The target is a GH-E family nuclease: MDLLGLTRGKRVKDLPKNLQRRPKWRKETKDYLYENSEKTEDGKYISAKTGNPIEPGDEIIGHQNQSWREYQEATENQNKTRREVIDDYNDLSNLGFEDKRESSSDGGKYRGYEH

Our starting minibinder is: MSELEELEEEIEELIKELKKYVKDKKSRKKAYFIARHFERIKENKDPKEQKKRGYKRDIKFLKKLLKKAKQ

Modelled complex:
């Protein structure tokens, strides 16, 4: 759980108010990803993490560069407005589909709250 | 000119064309969604290869919107 002291140093209640709650995906963000993400010829979404096809129904939206926990703890984000936090969360260039089976079994790269 | 810069120019051109042709509220909202996103990320620190993939996806989307708007 403790990944290099990042979670040890802060509880959620100690974060700036604008960073305490995880944002929701905007409808437009979800619609865009489902309509426009790369698919195999037989219609399966492709995992942005592994490049493998995802069985229908197993796709989840994931942040590709920076997890929500990493975002919450990063120095550069501590003074952002709530609108900026929501905009960053919905940053299309940082979003892709992941396979929920791979995400639940991915122990090698992974820290904290994205599983 | 780099591939990244070429893709960015294409997005700018598509947005400009969409402003000329898009009339309905739904399509205008979709066009604004991508335009805001593009302006946010054009100068940000996201990895270049990630930006290129995203831009290619965005271009495909903008072309679909433009085709519909010209009908």
């Amino acid at each position: 759980m403790d990944l290099l002291g990042l979670t040890r140093g802060k509880r959620v209640k100690d974060l700036p108010k604008n960073l305490q709650r995880r944002p929701k995906w905007r409808k437009e963000t979800k619609d865009y990803l489902y309509e426009n993400s790369e698919k195999t010829e037989d219609g399966k979404y492709i995992s942005a993490k592994t490049g493998n096809p995802i069985e229908p129904g197993d796709e989840i939206i994931g942040h590709q560069n920076q997890s929500w926990r990493e975002y919450q703890e990063a120095t550069e984000n501590q003074n952002k407005t709530r609108r900026e936090v929501i905009d960053d969360y919905n940053d299309l260039s940082n979003l892709g589909f992941e396979d929920k089976r791979e995400s639940s079994s991915d122990g090698g790269k992974y820290r904290g709250y994205e599983h | 000119m780099s591939e990244l810069e070429e893709l960015e120019e294409e997005i700018e051109e598509l947005i400009k064309e969409l402003k000329k042709y898009v009339k309905d509220k739904k399509s205008r909202k979709k066009a604004y969604f991508i335009a805001r996103h593009f302006e946010r990320i054009k100068e940000n620190k996201d990895p270049k290869e990630q930006k290129k993939r995203g831009y290619k996806r965005d271009i495909k989307f903008l072309k679909k919107l433009l085709k519909k708007a010209k009908q």

All the structures and changes in binding here are computed predictions for each variant, not measurements.

## Mutant 1: H37I, Q50F

Relative to the starting design, our first incumbent, H37I with Q50F makes a poorer predicted binder. The binder's His37 rests against target Asp91, Leu92 and Ser93, and its Gln50 hydrogen-bonds to the Ser93 backbone. The mutant has no reliable pose, but I suspect two greasy replacements suit this largely polar loop badly.

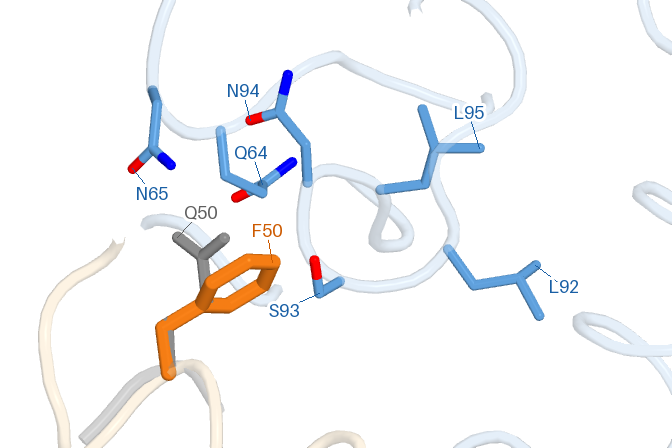
Q50F overlaid on the incumbent's pose, with the old side chain gray, the new one orange, and target residues, including Asn65 and Ser93, blue. Only one of the repeated predictions is pictured each time, with dashes for its possible hydrogen bonds; the description keeps to bonds found in a majority of the models.

## Mutant 2: H37Y, D58L

Next to the incumbent, the H37Y and D58L mutant is predicted to bind worse. Tyrosine needs more room than histidine beside that same loop, and leucine cannot reproduce the side-chain hydrogen bond from binder Asp58 to target Tyr32. With the new contacts uncertain, either could be responsible.

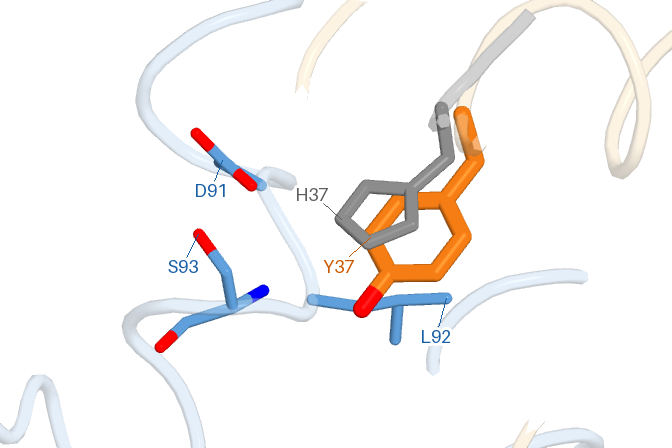
H37Y beside target Asp91, Leu92 and Ser93.

## Mutant 3: I34Y, F61L

I34Y and F61L leave the binder's modelled hold looser than the incumbent's. Binder Ile34 and Phe61 meet target Tyr32 from the second and third helices, and Phe61 also touches target Asn36. Enlarging one while shrinking the other may spoil the fit around Tyr32, though the mutant's placement is unresolved.

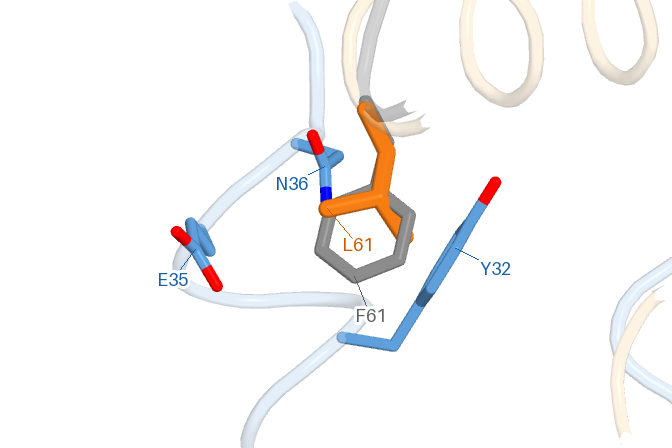
F61L with target Tyr32, Glu35 and Asn36.

## Mutant 4: Q50M, R57N

The computed effect of Q50M with R57N is reduced target engagement. Binder Arg57 lies along target Tyr32 and Asn36 and hydrogen-bonds to the Leu92 backbone. We get no dependable new structure, but asparagine is probably too short for that job, and methionine lacks the amide that Gln50 offers target Ser93.

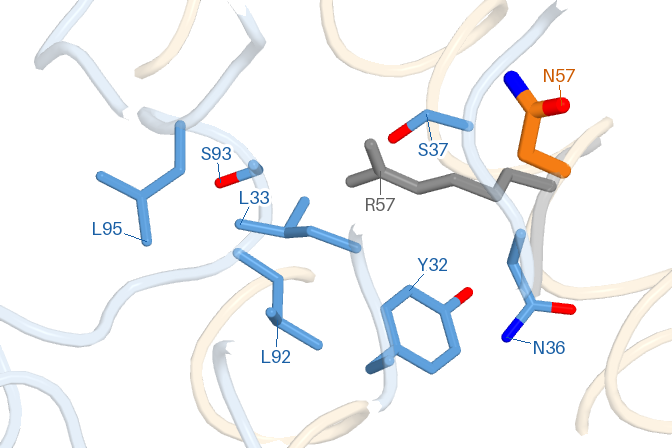
R57N on the incumbent's pose, near target Tyr32, Asn36 and Leu92.

## Mutant 5: I41M, D58E

As I read the prediction, I41M with D58E is a loss for binding. Binder Ile41 only grazes target Asp91 and Ser93, while Asp58 bonds to target Tyr32. Glutamate keeps the charge but adds a carbon, which might misplace that bond. Without a trustworthy pose, the contacts cannot settle it.

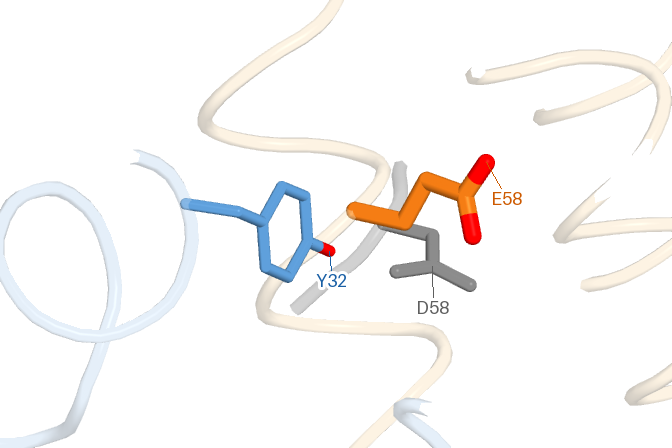
D58E next to target Tyr32.

## Mutant 6: F33A, R57K, D58N

Once F33A, R57K and D58N are introduced, the predicted interaction weakens, and no clear arrangement emerges. Alanine removes the binder ring that covers target Glu28, Tyr32 and Leu92. Lysine offers fewer hydrogen bonds than arginine, and asparagine drops aspartate's charge. All three original residues touch target Tyr32, so its surroundings plausibly suffer.

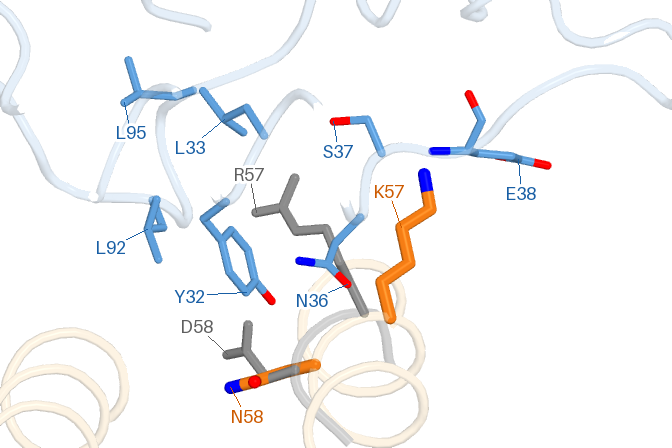
R57K and D58N on the incumbent's pose, around target Tyr32, Asn36 and Leu92.

## Mutant 7: R36K, Q50K, R57H

Compared with the incumbent, R36K, Q50K and R57H yield a poorer binder in the prediction. Binder Arg36 has no consistent partner, so I look to Gln50 and Arg57, which both hydrogen-bond to the target loop's backbone. Their replacements may miss those bonds, although we cannot place them reliably.

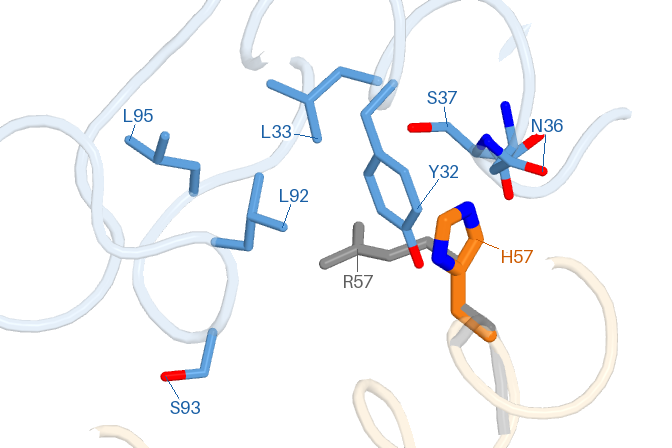
R57H on the incumbent's pose, with target Tyr32, Asn36 and Leu92.

## Mutant 8: F33H, R40H

Beside the incumbent, the F33H and R40H mutant is expected to bind worse. Binder Arg40 leans on target Asp87 and forms a salt bridge with Asp88. Histidine, shorter and mostly neutral, seems a weak substitute there, and it is less hydrophobic than the binder's Phe33. Where either histidine would settle is unclear.

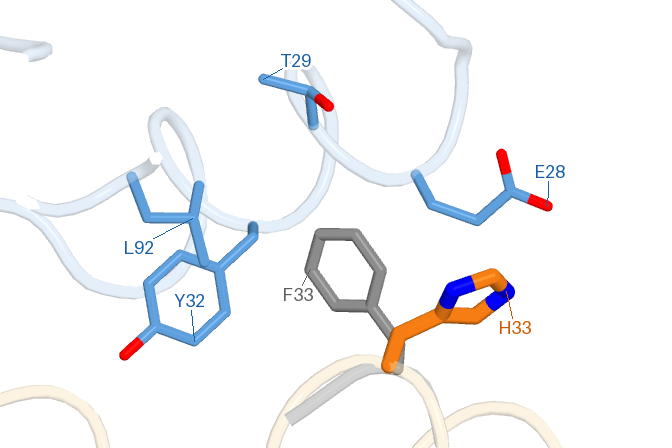
F33H on the incumbent's pose, among target Glu28, Thr29, Tyr32 and Leu92.

## Mutant 9: P47R, R57H, F61I

P47R, R57H and F61I loosen the predicted grip, leaving no convincing pose. Pro47, in a binder loop, sits against target Asn65, and arginine would make that loop more flexible and more positive. The other two mutations shorten side chains lying on target Tyr32 and Asn36, possibly uncovering both.

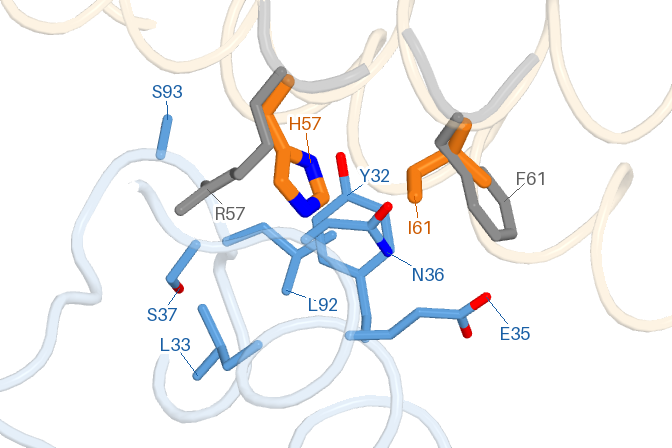
R57H and F61I on the incumbent's pose, by target Tyr32, Glu35 and Asn36.

## Mutant 10: P47L, K64A

With P47L and K64A, modelled engagement falls below the incumbent's. Alanine cannot keep the salt bridge from binder Lys64 to target Glu35, and leucine replaces the rigid proline beside target Asn65. The new geometry is uncertain, and either change could matter. The starting design remains our incumbent.

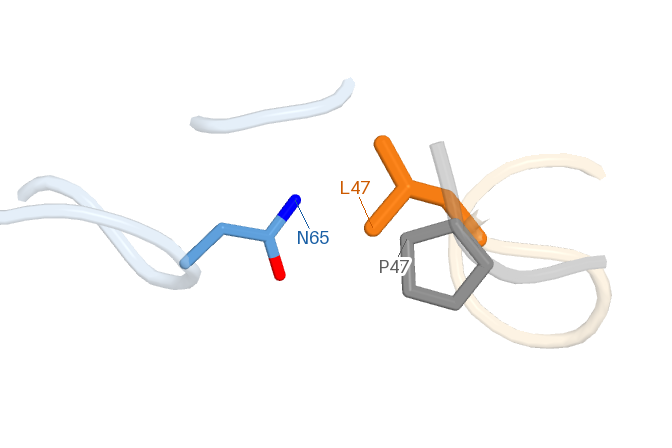
P47L on the incumbent's pose, beside target Asn65.

## Mutant 11: H37N, N44K

The way I see it, H37N with N44K is a predicted gain for binding. Binder Asn44 hardly reaches target Asp91, whereas Lys44 forms salt bridges with both Asp88 and Asp91. A long, positive side chain seems well matched to this acidic patch. The binder's smaller Asn37 keeps only target Leu92 of histidine's three partners.

The neighbours adjust too. Binder Arg40 adds a salt bridge to target Asp87, Ile41 settles against target Asp91, and Arg57 bonds to the target's Leu95 backbone, while binder Asp46 and Gln50 lose their hydrogen bonds to target Ser93. We cannot divide the credit, and both mutations go forward.

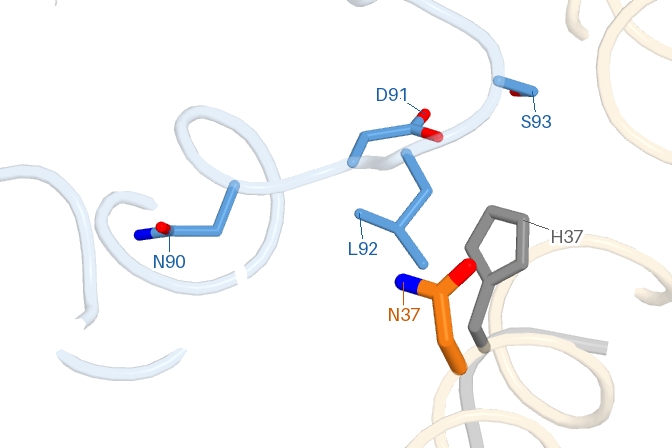
H37N with target Asn90, Asp91, Leu92 and Ser93.

## Mutant 12: I34L, F61Y

Once I34L and F61Y are added, the computed interaction strengthens greatly. Binder Leu34 touches target Tyr32, just as isoleucine does. Binder Tyr61 keeps the ring against target Tyr32 and Asn36, and adds packing and a hydrogen bond with Glu35. Its hydroxyl is a tempting explanation, but the leucine's different shape may also contribute.

Elsewhere, binder Lys29 gains a salt bridge to target Glu28, Lys30 meets target Asp31, and Phe33 trades target Tyr32 for Arg26. Binder Ile41 and Pro47 let go of target Ser93 and Asn65, respectively. This mutant becomes the incumbent.

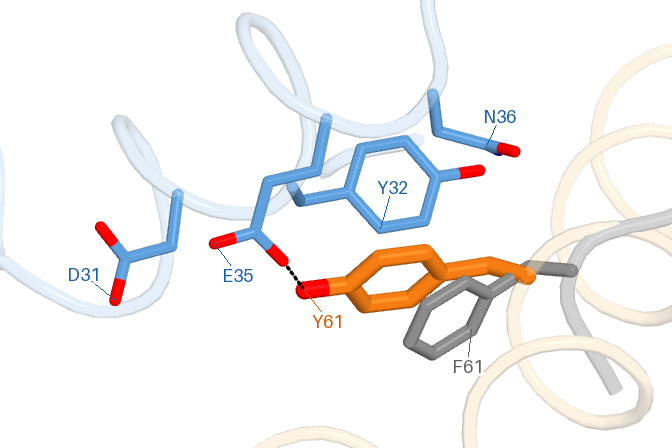
F61Y with target Asp31, Tyr32, Glu35 and Asn36.

## Mutant 13: K30R, Y61N

Relative to the new incumbent, K30R with Y61N makes a far poorer predicted binder, without a credible pose. Arginine could in principle preserve binder Lys30's salt bridge to target Glu35. Asparagine, though, can hardly span target Tyr32, Glu35 and Asn36 as tyrosine does, so the missing ring is my main suspect.

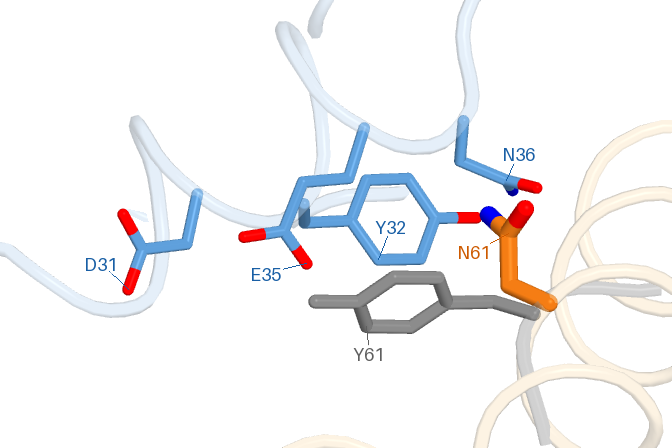
Y61N on the incumbent's pose, facing target Tyr32, Glu35 and Asn36.

## Mutant 14: K60N, K64L

The K60N and K64L mutant is predicted to bind about as well as the incumbent. The binder's Lys60 and Lys64 hydrogen-bond to the target backbone at Asn36 and Glu35, respectively. The new asparagine still bonds to Asn36, while the leucine merely brushes Glu35. These positions appear tolerant, but neither mutation is kept.

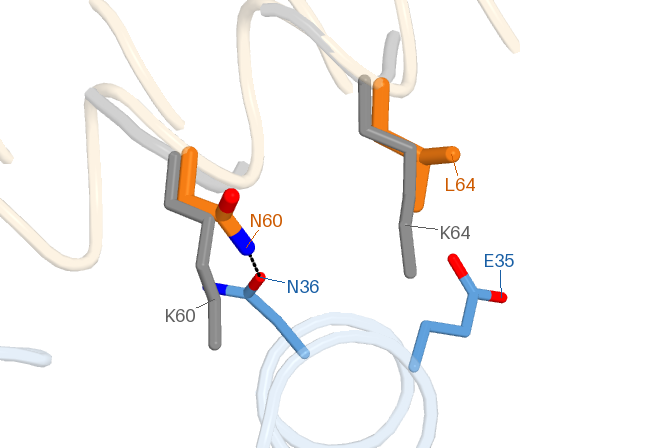
K60N and K64L beside target Glu35 and Asn36.

## Mutant 15: N37W, R40D

N37W and R40D leave the expected hold much looser than the incumbent's. Binder Arg40 pairs with target Asp87 and Asp88, which would probably repel an aspartate. Tryptophan may also crowd target Leu92, where the binder's compact Asn37 rests. Both are inferences, since the mutant cannot be positioned with confidence.

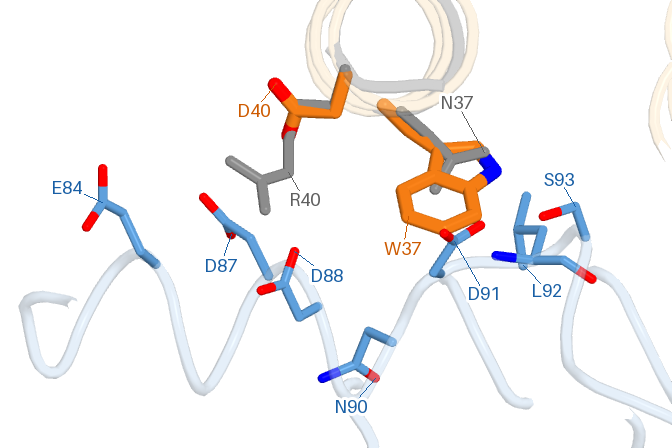
N37W and R40D on the incumbent's pose, near target Asp87, Asp88 and Leu92.

## Mutant 16: K44N, Y61Q

The predicted effect of K44N with Y61Q is sharply reduced engagement. Going back to asparagine removes the charge that pairs with target Asp88 and Asp91. Glutamine can hydrogen-bond, but has no ring to lay against target Tyr32. No reliable pose remains, perhaps because two separate anchors go at once.

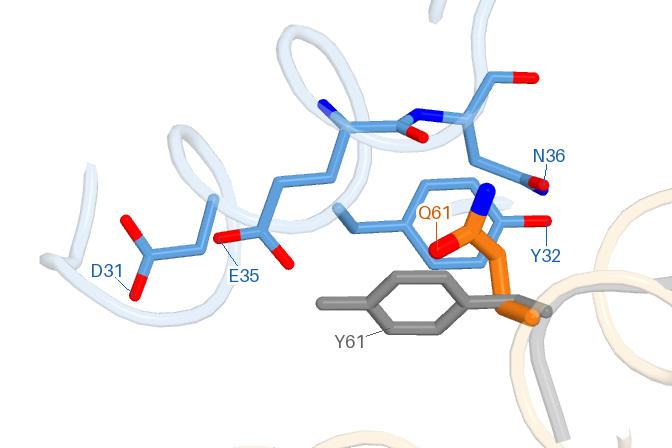
Y61Q on the incumbent's pose, with target Tyr32, Glu35 and Asn36.

## Mutant 17: K29N, R57Y

To my eye, K29N with R57Y is a large loss for modelled binding. Binder Lys29's salt bridge with target Glu28 dwindles to a glancing touch. Binder Tyr57 retains a backbone hydrogen bond to target Asn36, but loses arginine's contacts with target Tyr32 and its bonds to the Leu92 and Leu95 backbones. Binder Phe33 also leaves target Arg26. I infer that the arginine helps by gripping the target's helix and loop together.

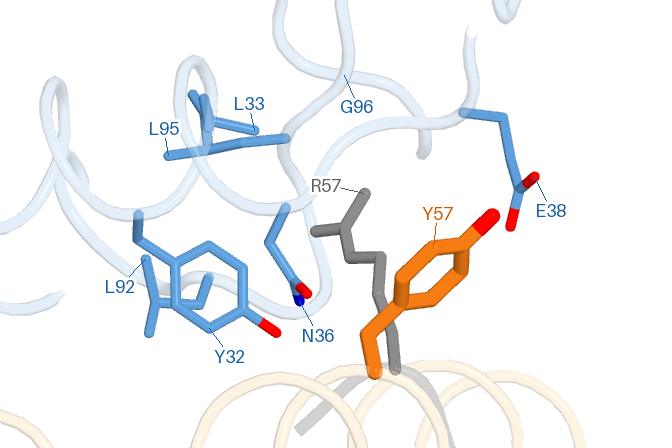
R57Y among target Tyr32, Asn36, Leu92 and Leu95.

## Mutant 18: K30M, I41V, P47A

Once K30M, I41V and P47A are in place, the predicted interaction strengthens. Binder Met30 lies against target Glu28, giving up lysine's contact with Asp31 and salt bridge with Glu35. Binder Val41 touches target Ser93, where isoleucine touches Asp91, and position 47 has no steady partner before or after.

Binder Gln50 gains packing and a hydrogen bond at target Ser93 while losing packing at Asn65, and binder Lys44 loses its bridge to target Asp88. A closer fit at Ser93 may help, but these trades do not clearly explain the gain. All three mutations join the incumbent.

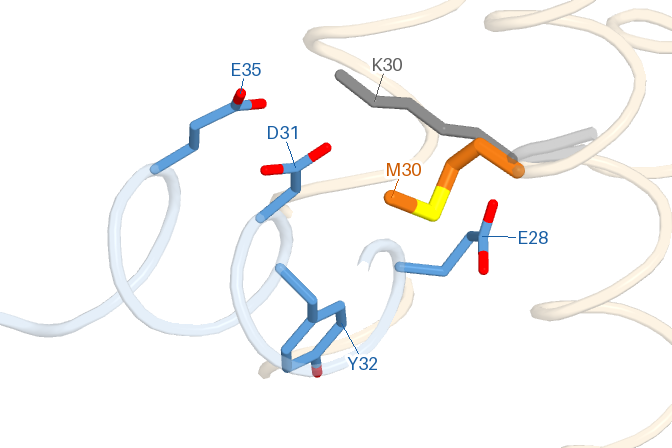
K30M with target Glu28, Asp31, Tyr32 and Glu35.

## Mutant 19: Q50L, G54F

Relative to the incumbent, Q50L with G54F makes a roughly equivalent predicted binder. Binder Leu50 still touches target Ser93, without glutamine's hydrogen bonds to it and Asn65. Binder Phe54 presses against target Leu92 and Ser93, where glycine makes little contact. Meanwhile, binder Arg57 and the Asp58 backbone each lose a hydrogen bond to target Tyr32. Added packing may offset the lost bonds, and the incumbent stays.

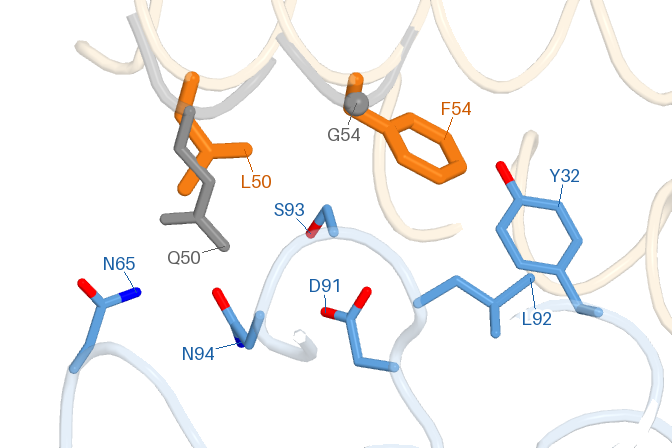
Q50L and G54F near target Tyr32, Asn65, Leu92 and Ser93.

## What the target asks of a binder

The best design is mutant 18, predicted to bind far better than the start. It carries K30M, I34L, H37N, I41V, N44K, P47A and F61Y: MSELEELEEEIEELIKELKKYVKDKKSRKMAYFLARNFERVKEKKDAKEQKKRGYKRDIKYLKKLLKKAKQ

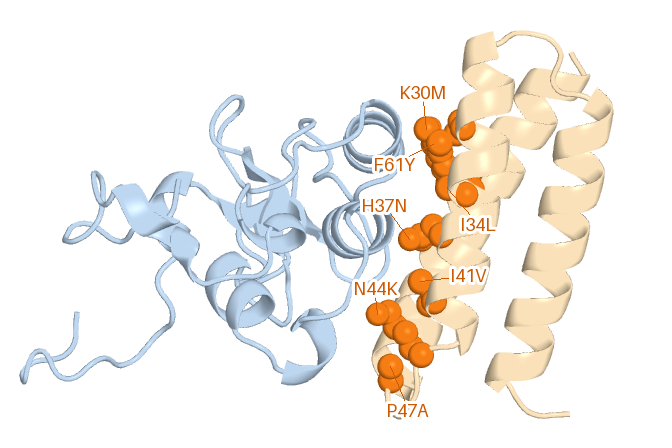
The final complex, with the target pale blue, the binder pale orange, and side chains that differ from the start as orange spheres.

The mutations all come in groups, so lessons about single positions are inferences. Around target Tyr32, the predictions favor a binder with hydrophobic Leu34, hydrogen-bonding Asp58, and an aromatic ring at 61, ideally a tyrosine that also bonds to target Glu35. They favor Phe33 and Arg57, both of which reach from that target helix across to its Leu92 loop.

Facing the target's acids, they favor long, positive side chains: Lys29 for target Glu28, and Arg40 and Lys44 for target Asp87, Asp88 and Asp91. Along the target loop, they favor compact binder residues such as Asn37 and Val41. Binder positions 50, 54, 60 and 64 show some latitude.

The predictions argue against removing the ring at binder position 61, replacing Phe33 or Arg57, putting a bulky or greasy residue at 37, or giving up the positive charges that face the acidic patch.